The target is a putative nickel-responsive regulator from Archaea, and the binder is a 67-residue minibinder.

Target sequence: MPKETTRVSLTLPEELLKKIDKVVKTGDYSSRSKAVRDALRDFLANHKWRGELSGKVFGAIILVYDHDTPDLVNKLLDIQHGFRSLINSVQHLHVSESDCLETLIIQGDSEKVRELVNKLKSLRGVKQVKLTTVGK

Starting binder sequence: SRLRRAIRQQRANIRYQERILRLYIRPYRYYRYRSPDSARYWAFLVRNQIRQIRFYRRYLRSLLRQL

Computed backbone of the complex, before any changes:
């Protein structure tokens, strides 16, 4: 184990660390390190997959955002309007007092899909952006 | 109770869905005399949002019948 791993130190928001520790405590993972390792593998797989996308794709973008952030919803609408040729459908779900889940079913050029994801990620008040695609 | 909590959550969800519908209607009205392509996009979103609201209202009614 020591020869296969490198020890590092990270600074994380306390709220996030408590959530990770809860996952470990419920028995889903045997240690904090294993939970973090699996999360990093998923993160890297998603980045690599997006970076290796080519041609036409079909998929979904899932975003979570704070709908009370000033001007955020209008900015989301403007961005989505500019990428309207990619968007097949949009669904919304109110998940808490301030948070909304939004799903975009998308189809189109992989480069433009990546641009859309990046623009959504850049907005203040957007908490998560997940892309799931399938190839042609 | 779980049922009453689910009912409250769906009522809040429907109110939010109706807010989104109103936000879609404004750009539709703006573009319908300016850009047919943009107007079709917003009209599609309006129609889709109305269908989603119908689904959530039916679900809420089914929860209320369980009271």
């Amino acid at each position: 184990m020591p020869k296969e791993t490198t020890r590092v130190s990270l600074t994380l928001p306390e709220e996030l660390l408590k959530k990770i520790d809860k996952v470990v405590k419920t028995g889903d993972y045997s240690s904090r390190s294993k939970a973090v390792r699996d999360a990093l593998r998923d993160f890297l797989a998603n980045h690599k997959w997006r970076g290796e996308l080519s041609g036409k794709v079909f998929g979904a973008i899932i975003l979570v955002y704070d709908h009370d952030t000033p001007d955020l919803v209008n900015k989301l609408l403007d961005i989505q309007h500019g990428f309207r040729s990619l968007i097949n459908s949009v669904q919304h779900l109110h998940v808490s007092e301030s948070d909304c889940l939004e799903t975009l079913i998308i189809q189109g050029d992989s480069e433009k899909v990546r641009e859309l994801v990046n623009k959504l990620k850049s907005l203040r008040g957007v908490k998560q952006v997940k892309l799931t695609t399938v190839g042609k | 109770s779980r049922l009453r909590r689910a009912i409250r959550q769906q009522r809040a969800n429907i109110r939010y869905q109706e807010r989104i519908l109103r936000l879609y209607i404004r750009p539709y009205r703006y573009y319908r005399y300016r850009s047919p392509d943009s107007a079709r996009y917003w009209a599609f979103l309006v129609r889709n949002q109305i269908r989603q609201i119908r689904f959530y209202r039916r679900y809420l009614r089914s929860l209320l019948r369980q009271l």

The structures, and every effect on binding described here, come from a structure prediction model: presumably reasonable guesses, not measurements.

## N13H/Y16K/L23F/Y56L

What happens when four positions across both binder helices change at once? The parent sequence, here the starting design, uses N13 to hydrogen-bond to the backbone of the target's H94 and to pack against that residue. Y16 hydrogen-bonds to Y65 and covers H67, H94 and C100. L23 makes light contact with V73, N74 and L77, and Y56 packs against L93.

This mutant is predicted to bind far worse, and the model no longer places it confidently on the target. The parent sequence stays as it was. With no dependable interface to read, the blame can't be divided among the four, though Y16K does swap an aromatic ring for a flexible, charged chain, which probably covers the mixed surface around H94 less well.

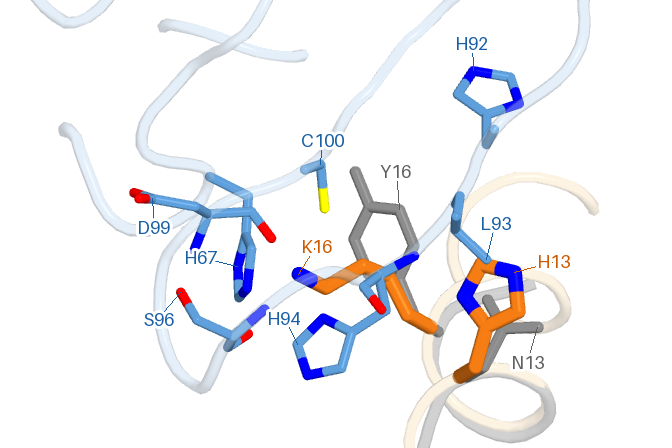
Y16K and N13H laid onto the parent's pose, with the old side chains in gray, the new ones in orange and target residues including H67, H94 and C100 in blue. In every panel, a dashed line is a polar contact in that particular model; the text follows the consensus of the predictions, so the two can differ.

## Y16V

What does Y16 contribute by itself? Here the only replacement is valine, at the helix 1 position where tyrosine hydrogen-bonds to Y65 and packs against H67, H94 and C100.

The mutant underperforms the parent sequence in silico, so tyrosine stays. V16 still packs against H94 but loses its other partners. L23 now packs on V73 and Q49 hydrogen-bonds to H92, yet these gains don't make up the difference. The likely reason is size: valine is too small to cover what the tyrosine ring covered.

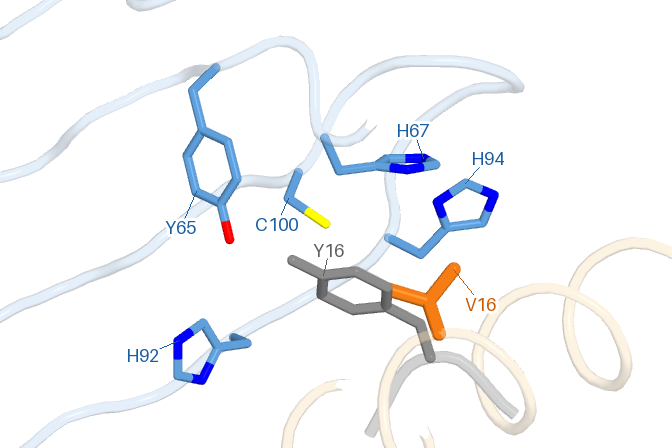
Y16V beside the target's Y65, H67, H94 and C100.

## R19G/I20V/L23F/D37F

Can the binder trade charge and bulk at several sites together? In the parent sequence, R19 hydrogen-bonds to H67, I20 packs on H92, L23 lightly touches V73, N74 and L77, and helix 2's D37 forms a salt bridge with R84.

The prediction is a large drop in binding, again without a trustworthy placement, and none of the four is kept. No single replacement can be singled out. One plausible contributor is D37F, which removes the negative charge that faces the target's positively charged R84.

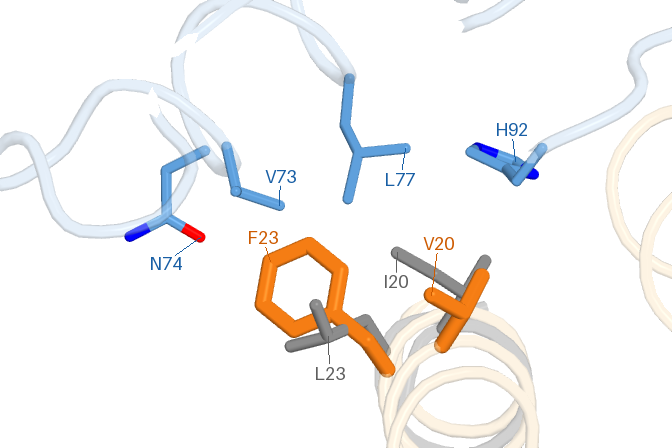
L23F and I20V near the target's V73, N74, L77 and H92.

## A12V/I20L/L23V/Y41E

Three of these replacements exchange one nonpolar residue for another, while the fourth puts a negative charge on helix 2. A12 lightly touches H94, I20 packs on H92, and L23 brushes V73, N74 and L77. Y41 lies against H81 and R84 on the target's helix. Does the interface tolerate the set?

This mutant is predicted to bind far worse, with no reliable pose, and the parent sequence is unchanged. Glutamate might in principle attract R84, but it has no ring to cover H81, which may be the greater loss. The other three replacements could also contribute.

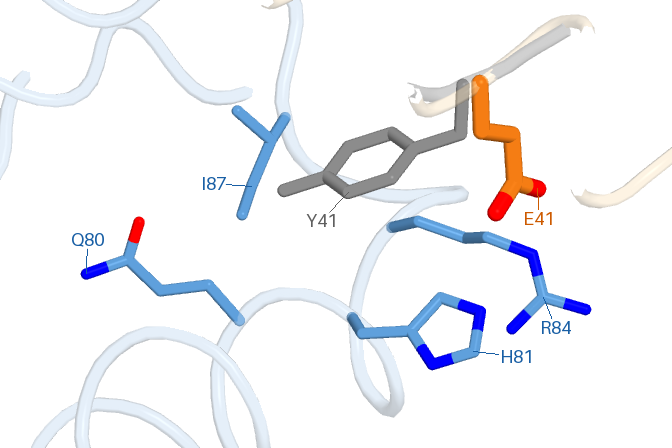
Y41E laid onto the parent's pose, near the target's Q80, H81, R84 and I87.

## A12P/S38T/Y41N/Q52F

What if the changes run from the middle of helix 1 to the far part of helix 2? A12 lightly touches H94. S38 hydrogen-bonds to H81 and packs on it, Y41 packs on H81 and R84, and Q52 hydrogen-bonds to the backbone of V90 while packing on Q91.

Binding is predicted to diminish sharply, and the model can't settle on a placement. All four positions revert. A12P is a reasonable suspect because proline fits poorly inside a helix, but the mutant doesn't separate its effect from the others.

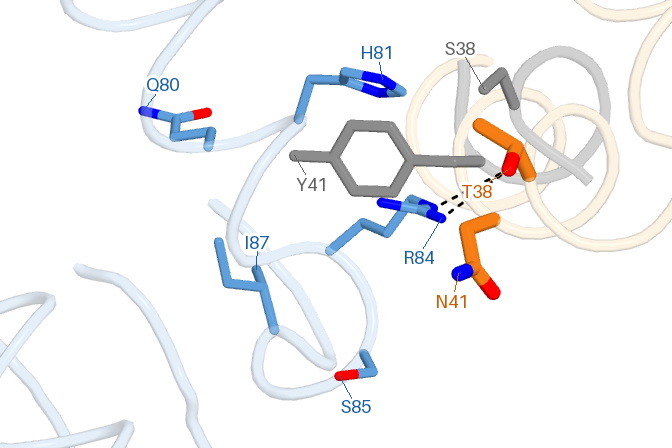
Y41N and S38T near the target's H81, R84 and I87.

## Y24F/S38D

Can a new negative charge on helix 2 help while helix 1 loses a hydroxyl? Y24 packs on L77 and H92 and hydrogen-bonds to H92. S38 packs on H81 and hydrogen-bonds to it.

The pair is predicted to bind worse than the parent sequence, which carries on unaltered. F24 keeps only L77. D38 holds on to H81 and gains a salt bridge with R84, but neighboring D37 loses its own, and F44 no longer packs on S89. The new charge seems to replace an existing pairing rather than add one.

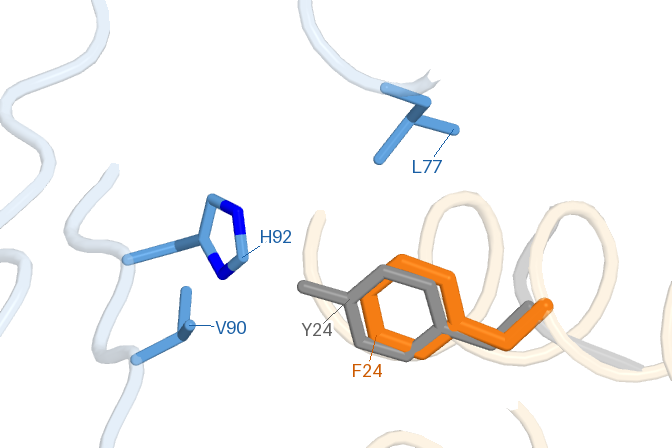
Y24F beside the target's L77, V90 and H92.

## F44M

Does the edge of helix 2 need an aromatic ring? F44 packs on N88 and S89, at the start of a target strand. The single replacement is methionine.

This mutant outperforms the parent sequence in silico, and F44M is carried forward. M44 packs on N88 but no longer on S89, while Y41 now also packs on I87. Methionine is flexible and slimmer than phenylalanine, which may let the neighboring contacts settle better.

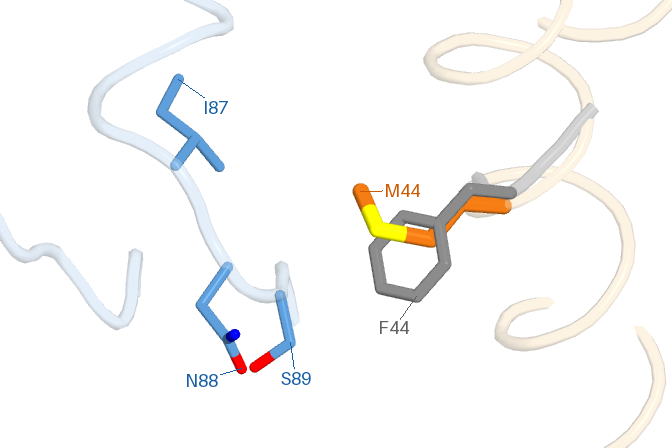
F44M beside the target's I87, N88 and S89.

## L23I

How much does the shape of a small nonpolar side chain matter on helix 1? L23 makes only light contact with V73, N74 and L77. Isoleucine has the same number of atoms, arranged differently.

The swap is predicted to diminish binding, so the parent sequence keeps L23. I23 still brushes V73 and L77 but not N74, and Q52 gains a hydrogen bond to the backbone of H92. These small shifts don't explain the result.

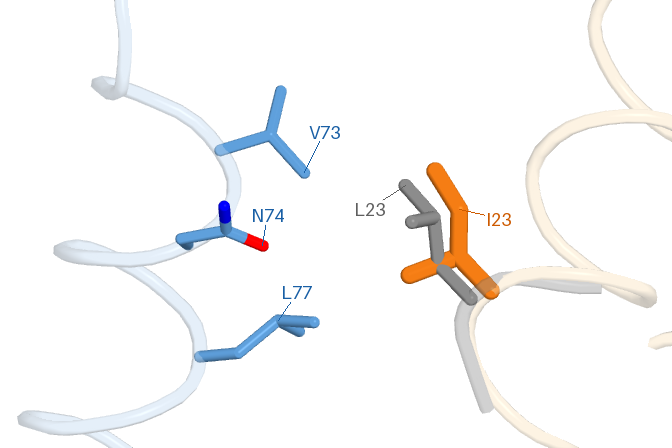
L23I near the target's V73, N74 and L77.

## N48D

What does a negative charge do on helix 2 beside S89? In the current parent sequence, N48 makes only light contact with that serine. Aspartate is almost the same size as asparagine.

The prediction is essentially level with the parent sequence, and N48 is retained. D48 touches S89 just as lightly. Serine is uncharged, so there is probably little here to reward the new charge.

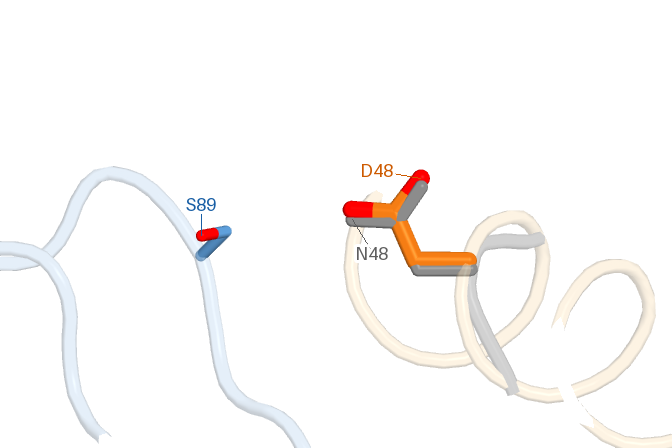
N48D beside the target's S89.

## D37S/S38R/Y41D/L45F

Can the stretch of helix 2 facing R84 be rebuilt? D37 forms a salt bridge with R84, and S38 packs on and hydrogen-bonds to H81. Y41 packs on H81, R84 and I87, while L45 packs on V90.

The rebuilt version is predicted to bind far worse and has no dependable pose, so the parent sequence stands. The charge pattern offers a likely partial reason: D37S removes a negative charge near R84 while S38R adds a positive one. The roles of Y41D and L45F remain unresolved.

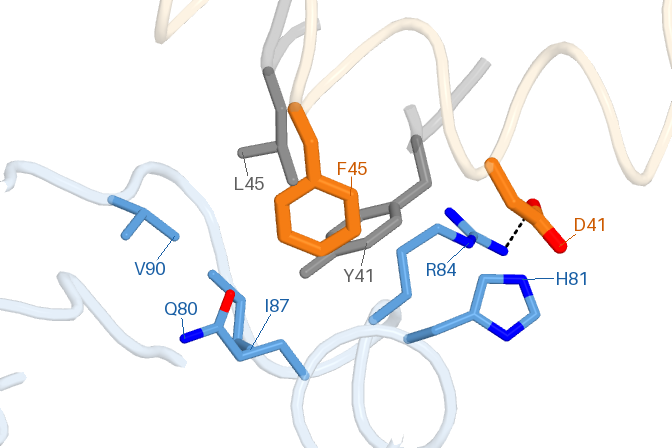
Y41D and L45F near the target's H81, R84, I87 and V90.

## Y16V/Y56R

Could an arginine at position 56 change the outlook for valine at position 16? Y16 hydrogen-bonds to Y65 and packs on H67, H94 and C100. Y56 lightly touches Q91, H92 and L93.

The double mutant underperforms in silico, and both tyrosines remain. V16 packs only on H94, and R56 lightly touches Q91 and L93. Elsewhere, Q9 and A12 pick up H94 and N13 moves from H94 to L93, while Q17 stops packing on H92 and Y24 loses its hydrogen bond there. As with Y16V alone, the smaller side chain probably leaves too much uncovered; the share due to Y56R is unknown.

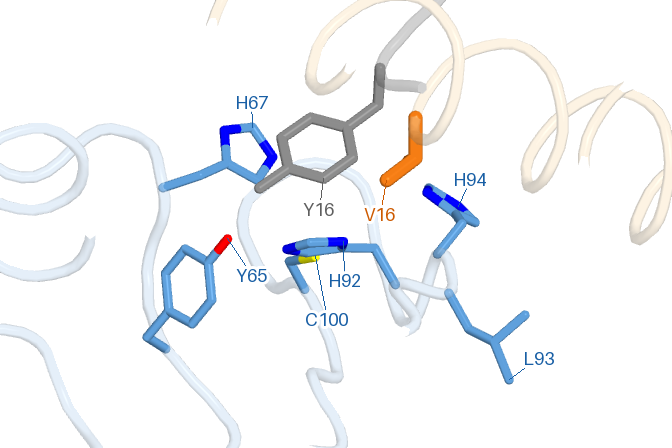
Y16V near the target's Y65, H67, H94 and C100.

## Y24I

Is a ring needed at position 24? Y24 packs on the target's L77 and hydrogen-bonds to H92. Isoleucine can offer only nonpolar contact.

In silico, the mutant is on par with the parent sequence, and Y24 stays. I24 packs on L77 without the bond to H92. Meanwhile L23 packs on V73, W42 hydrogen-bonds to H81, and M44 packs on S89. These gains may offset the lost polar contact.

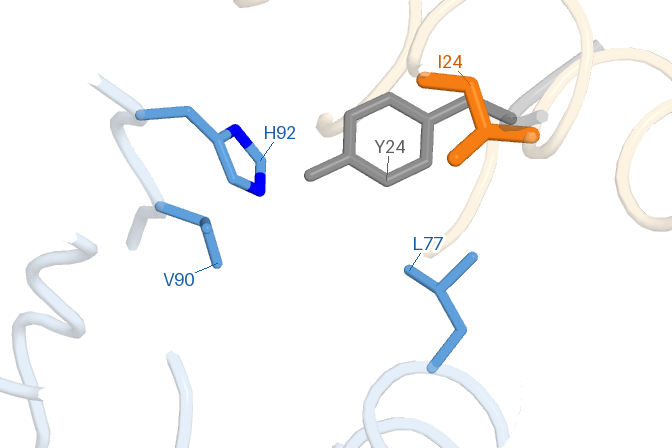
Y24I beside the target's L77, V90 and H92.

## R19Q/Y41H

What if two contact residues become smaller but stay polar? R19 hydrogen-bonds to H67, and Y41 packs on H81, R84 and I87.

This pair is predicted to bind worse, so neither replacement is kept. Q19 has no steady target contact, and H41 keeps H81 and R84 but loses I87. Y16 adds packing on H92 and L93, evidently not enough to compensate. Histidine's smaller, more polar ring is probably a poorer cover for I87, though R19Q may share the blame.

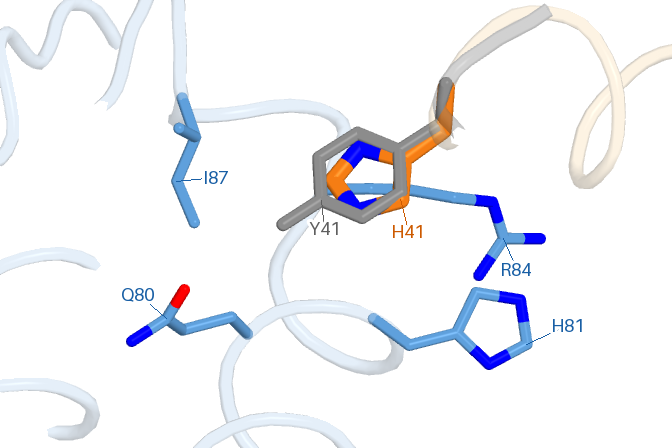
Y41H near the target's H81, R84 and I87.

## A12E/Y16W/Y24F/D37N

Here two aromatic residues are exchanged for others while the charge pattern shifts. A12 lightly touches H94, and Y16 hydrogen-bonds to Y65 and packs on H67, H94 and C100. Y24 packs on L77 and hydrogen-bonds to H92, and D37 forms a salt bridge with R84. Do the changes work together?

The combination is predicted to diminish binding, and the parent sequence holds. W16 keeps its packing but not the bond to Y65. F24 packs on L77 and H92, E12 still brushes H94, and Q52 gains the backbone of H92. N37 hydrogen-bonds to R84, but being neutral it can't form the salt bridge, a plausible part of the cost.

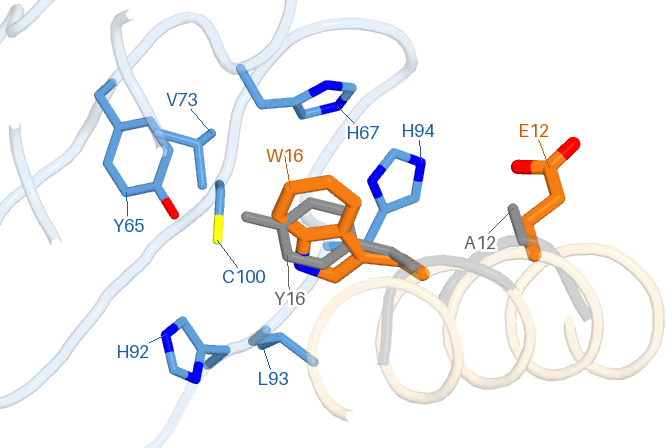
Y16W and A12E near the target's Y65, H67, H94 and C100.

## Y16M/R19Y/L23Y/Y41K

Can rings be moved to new places along the interface? Y16 hydrogen-bonds to Y65 and covers H67, H94 and C100, R19 hydrogen-bonds to H67, and L23 lightly touches V73, N74 and L77. Y41 packs on H81, R84 and I87.

The predicted loss is large, the placement is unreliable, and the parent sequence remains in use. Y41K brings a positive charge close to R84, where repulsion is likely. The other three replacements can't be cleared or blamed separately.

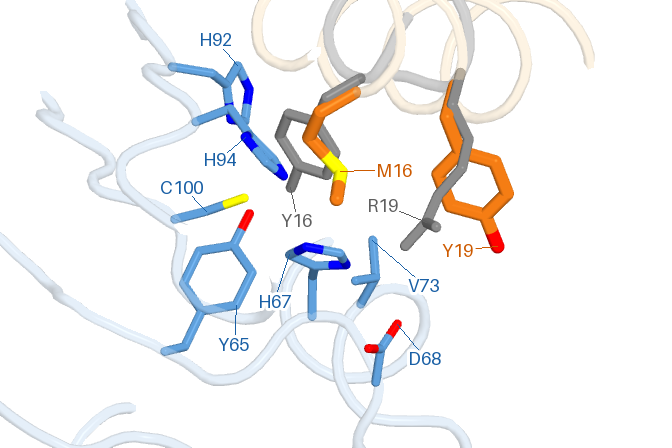
Y16M and R19Y laid onto the parent's pose, near the target's Y65, H67, H94 and C100.

## Q17Y/R19N/I20M/Y41H

Will helix 1 accept three new side chains in a row of contacts to the target's strand, alongside histidine at 41? Q17 hydrogen-bonds to the backbone of H92 and packs on that residue. R19 hydrogen-bonds to H67, I20 packs on H92, and Y41 packs on H81, R84 and I87.

This mutant is predicted to bind far worse, without a confident pose, and nothing is carried forward. Y41H kept a readable pose when paired with R19Q, so it probably isn't the whole explanation. The bulkier tyrosine at 17 is one possible cause.

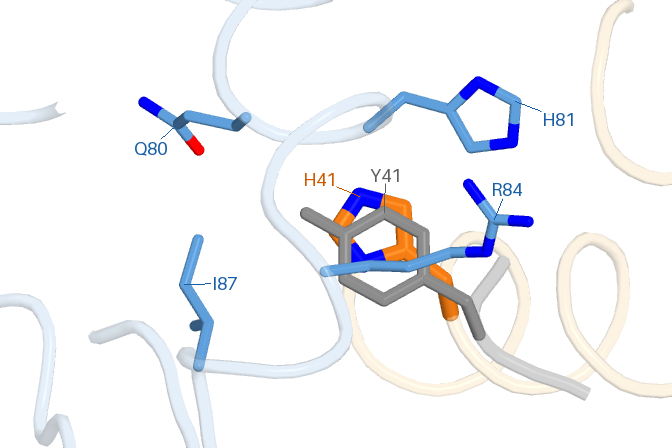
Y41H near the target's Q80, H81, R84 and I87.

## Y24K/P27R

What do two positive charges do near the end of helix 1? Y24 packs on L77 and hydrogen-bonds to H92. P27 has no steady contact with the target.

Together they are predicted to boost binding, and both join the parent sequence. K24 keeps both of Y24's contacts. R27 hydrogen-bonds to N74, packs on L77 and forms a salt bridge with D78. L23 now packs on L77, Q52 reaches the backbone of H92, and Y56 packs on L93. Pairing R27's positive charge with D78 is a likely source of the gain, although P27R isn't tested alone.

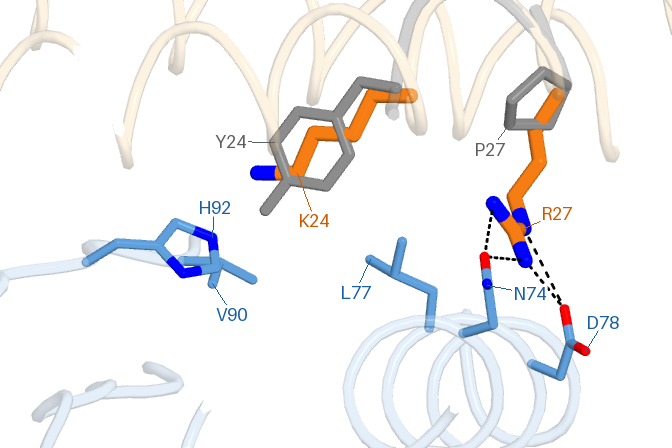
Y24K and P27R beside the target's N74, L77, D78 and H92.

## Y16W

Is a larger ring useful at position 16? Y16 hydrogen-bonds to Y65 and packs on H67, H94 and C100. Tryptophan adds surface but has no hydroxyl.

The single mutant is predicted to bind about as well as the parent sequence, which keeps Y16 for now. W16 packs on Y65, H67, V73, H94 and C100. The wider nonpolar coverage probably balances the lost hydrogen bond.

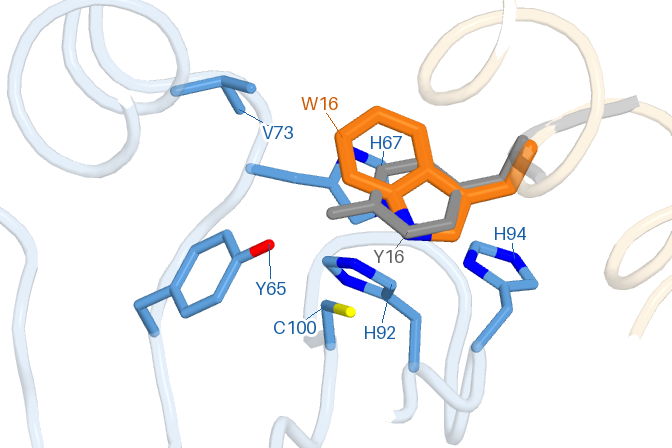
Y16W near the target's Y65, H67, V73, H94 and C100.

## Y16W/Q17N/Y41F/L45M

Does tryptophan at 16 fare differently in company? Y16 has the contacts just described. Q17 packs on H92 and hydrogen-bonds to its backbone, Y41 packs on H81, R84 and I87, and L45 packs on V90.

This mutant outperforms the parent sequence in silico, and all four replacements are adopted. W16 again covers Y65, H67, V73, H94 and C100. N17 keeps the backbone hydrogen bond, F41 adds Q80 to its packing, and M45 stays on V90. Q49 and Y56 also gain hydrogen bonds to H92, the latter to its backbone. Since Y16W alone changes little, the benefit probably depends on its companions, but which of them matters is unresolved.

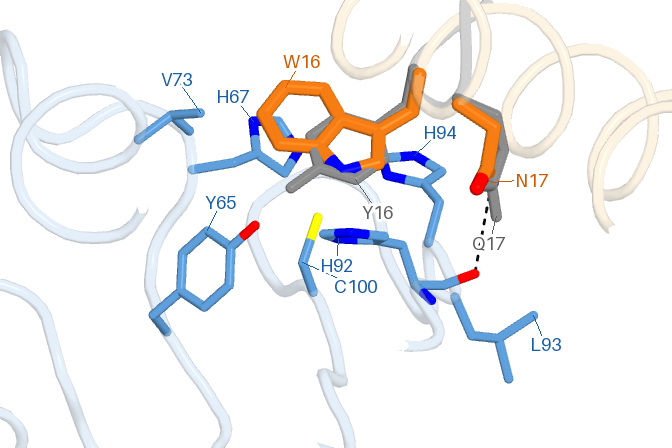
Y16W and Q17N near the target's Y65, H67, V73, H92 and H94.

## The best design

That last mutant is the best overall, and it is predicted to bind far better than the starting design. It carries Y16W, Q17N, Y24K, P27R, Y41F, F44M and L45M.

Final binder sequence: SRLRRAIRQQRANIRWNERILRLKIRRYRYYRYRSPDSARFWAMMVRNQIRQIRFYRRYLRSLLRQL

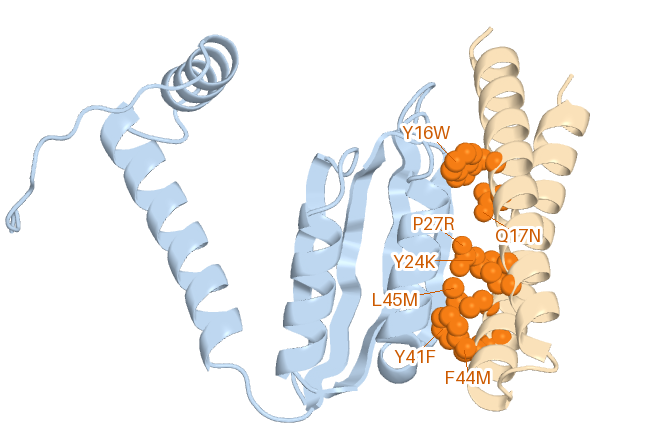
The whole final complex, with the target in pale blue, the binder in pale orange and the side chains that differ from the starting design as orange spheres.

## What this target wants from a binder

The predictions favor a broad aromatic side chain at binder position 16, covering the target's Y65, H67, H94 and C100. Tyrosine and tryptophan perform alike there, while valine is too small. At position 41, they favor a large, mostly nonpolar ring against H81, R84 and I87: tyrosine and phenylalanine both appear in favored designs, whereas acidic, basic, asparagine and histidine replacements appear only in weaker mutants, always with other changes.

Charge should match the target. D37 pairs with R84, and R27 pairs with D78. Extra positive charge near R84 is best avoided, and moving the negative charge to position 38 offers no evident advantage. Position 24 is more forgiving, since it can work with tyrosine, isoleucine or lysine, provided that L77 stays covered.

Along the target's strand, positions 17 and 52 suit side chains that can hydrogen-bond to the backbone of H92 or V90. Asparagine serves at 17 and glutamine at 52. Methionine is favored at 44, and it is acceptable at 45 as part of the final set. Leucine is the safer choice at 23, because isoleucine alone is predicted to weaken binding.

Finally, the predictions advise against proline within helix 1 and against replacing several contact residues at once without regard to their partners. Many such combinations lose their predicted pose, and they rarely reveal which replacement is responsible.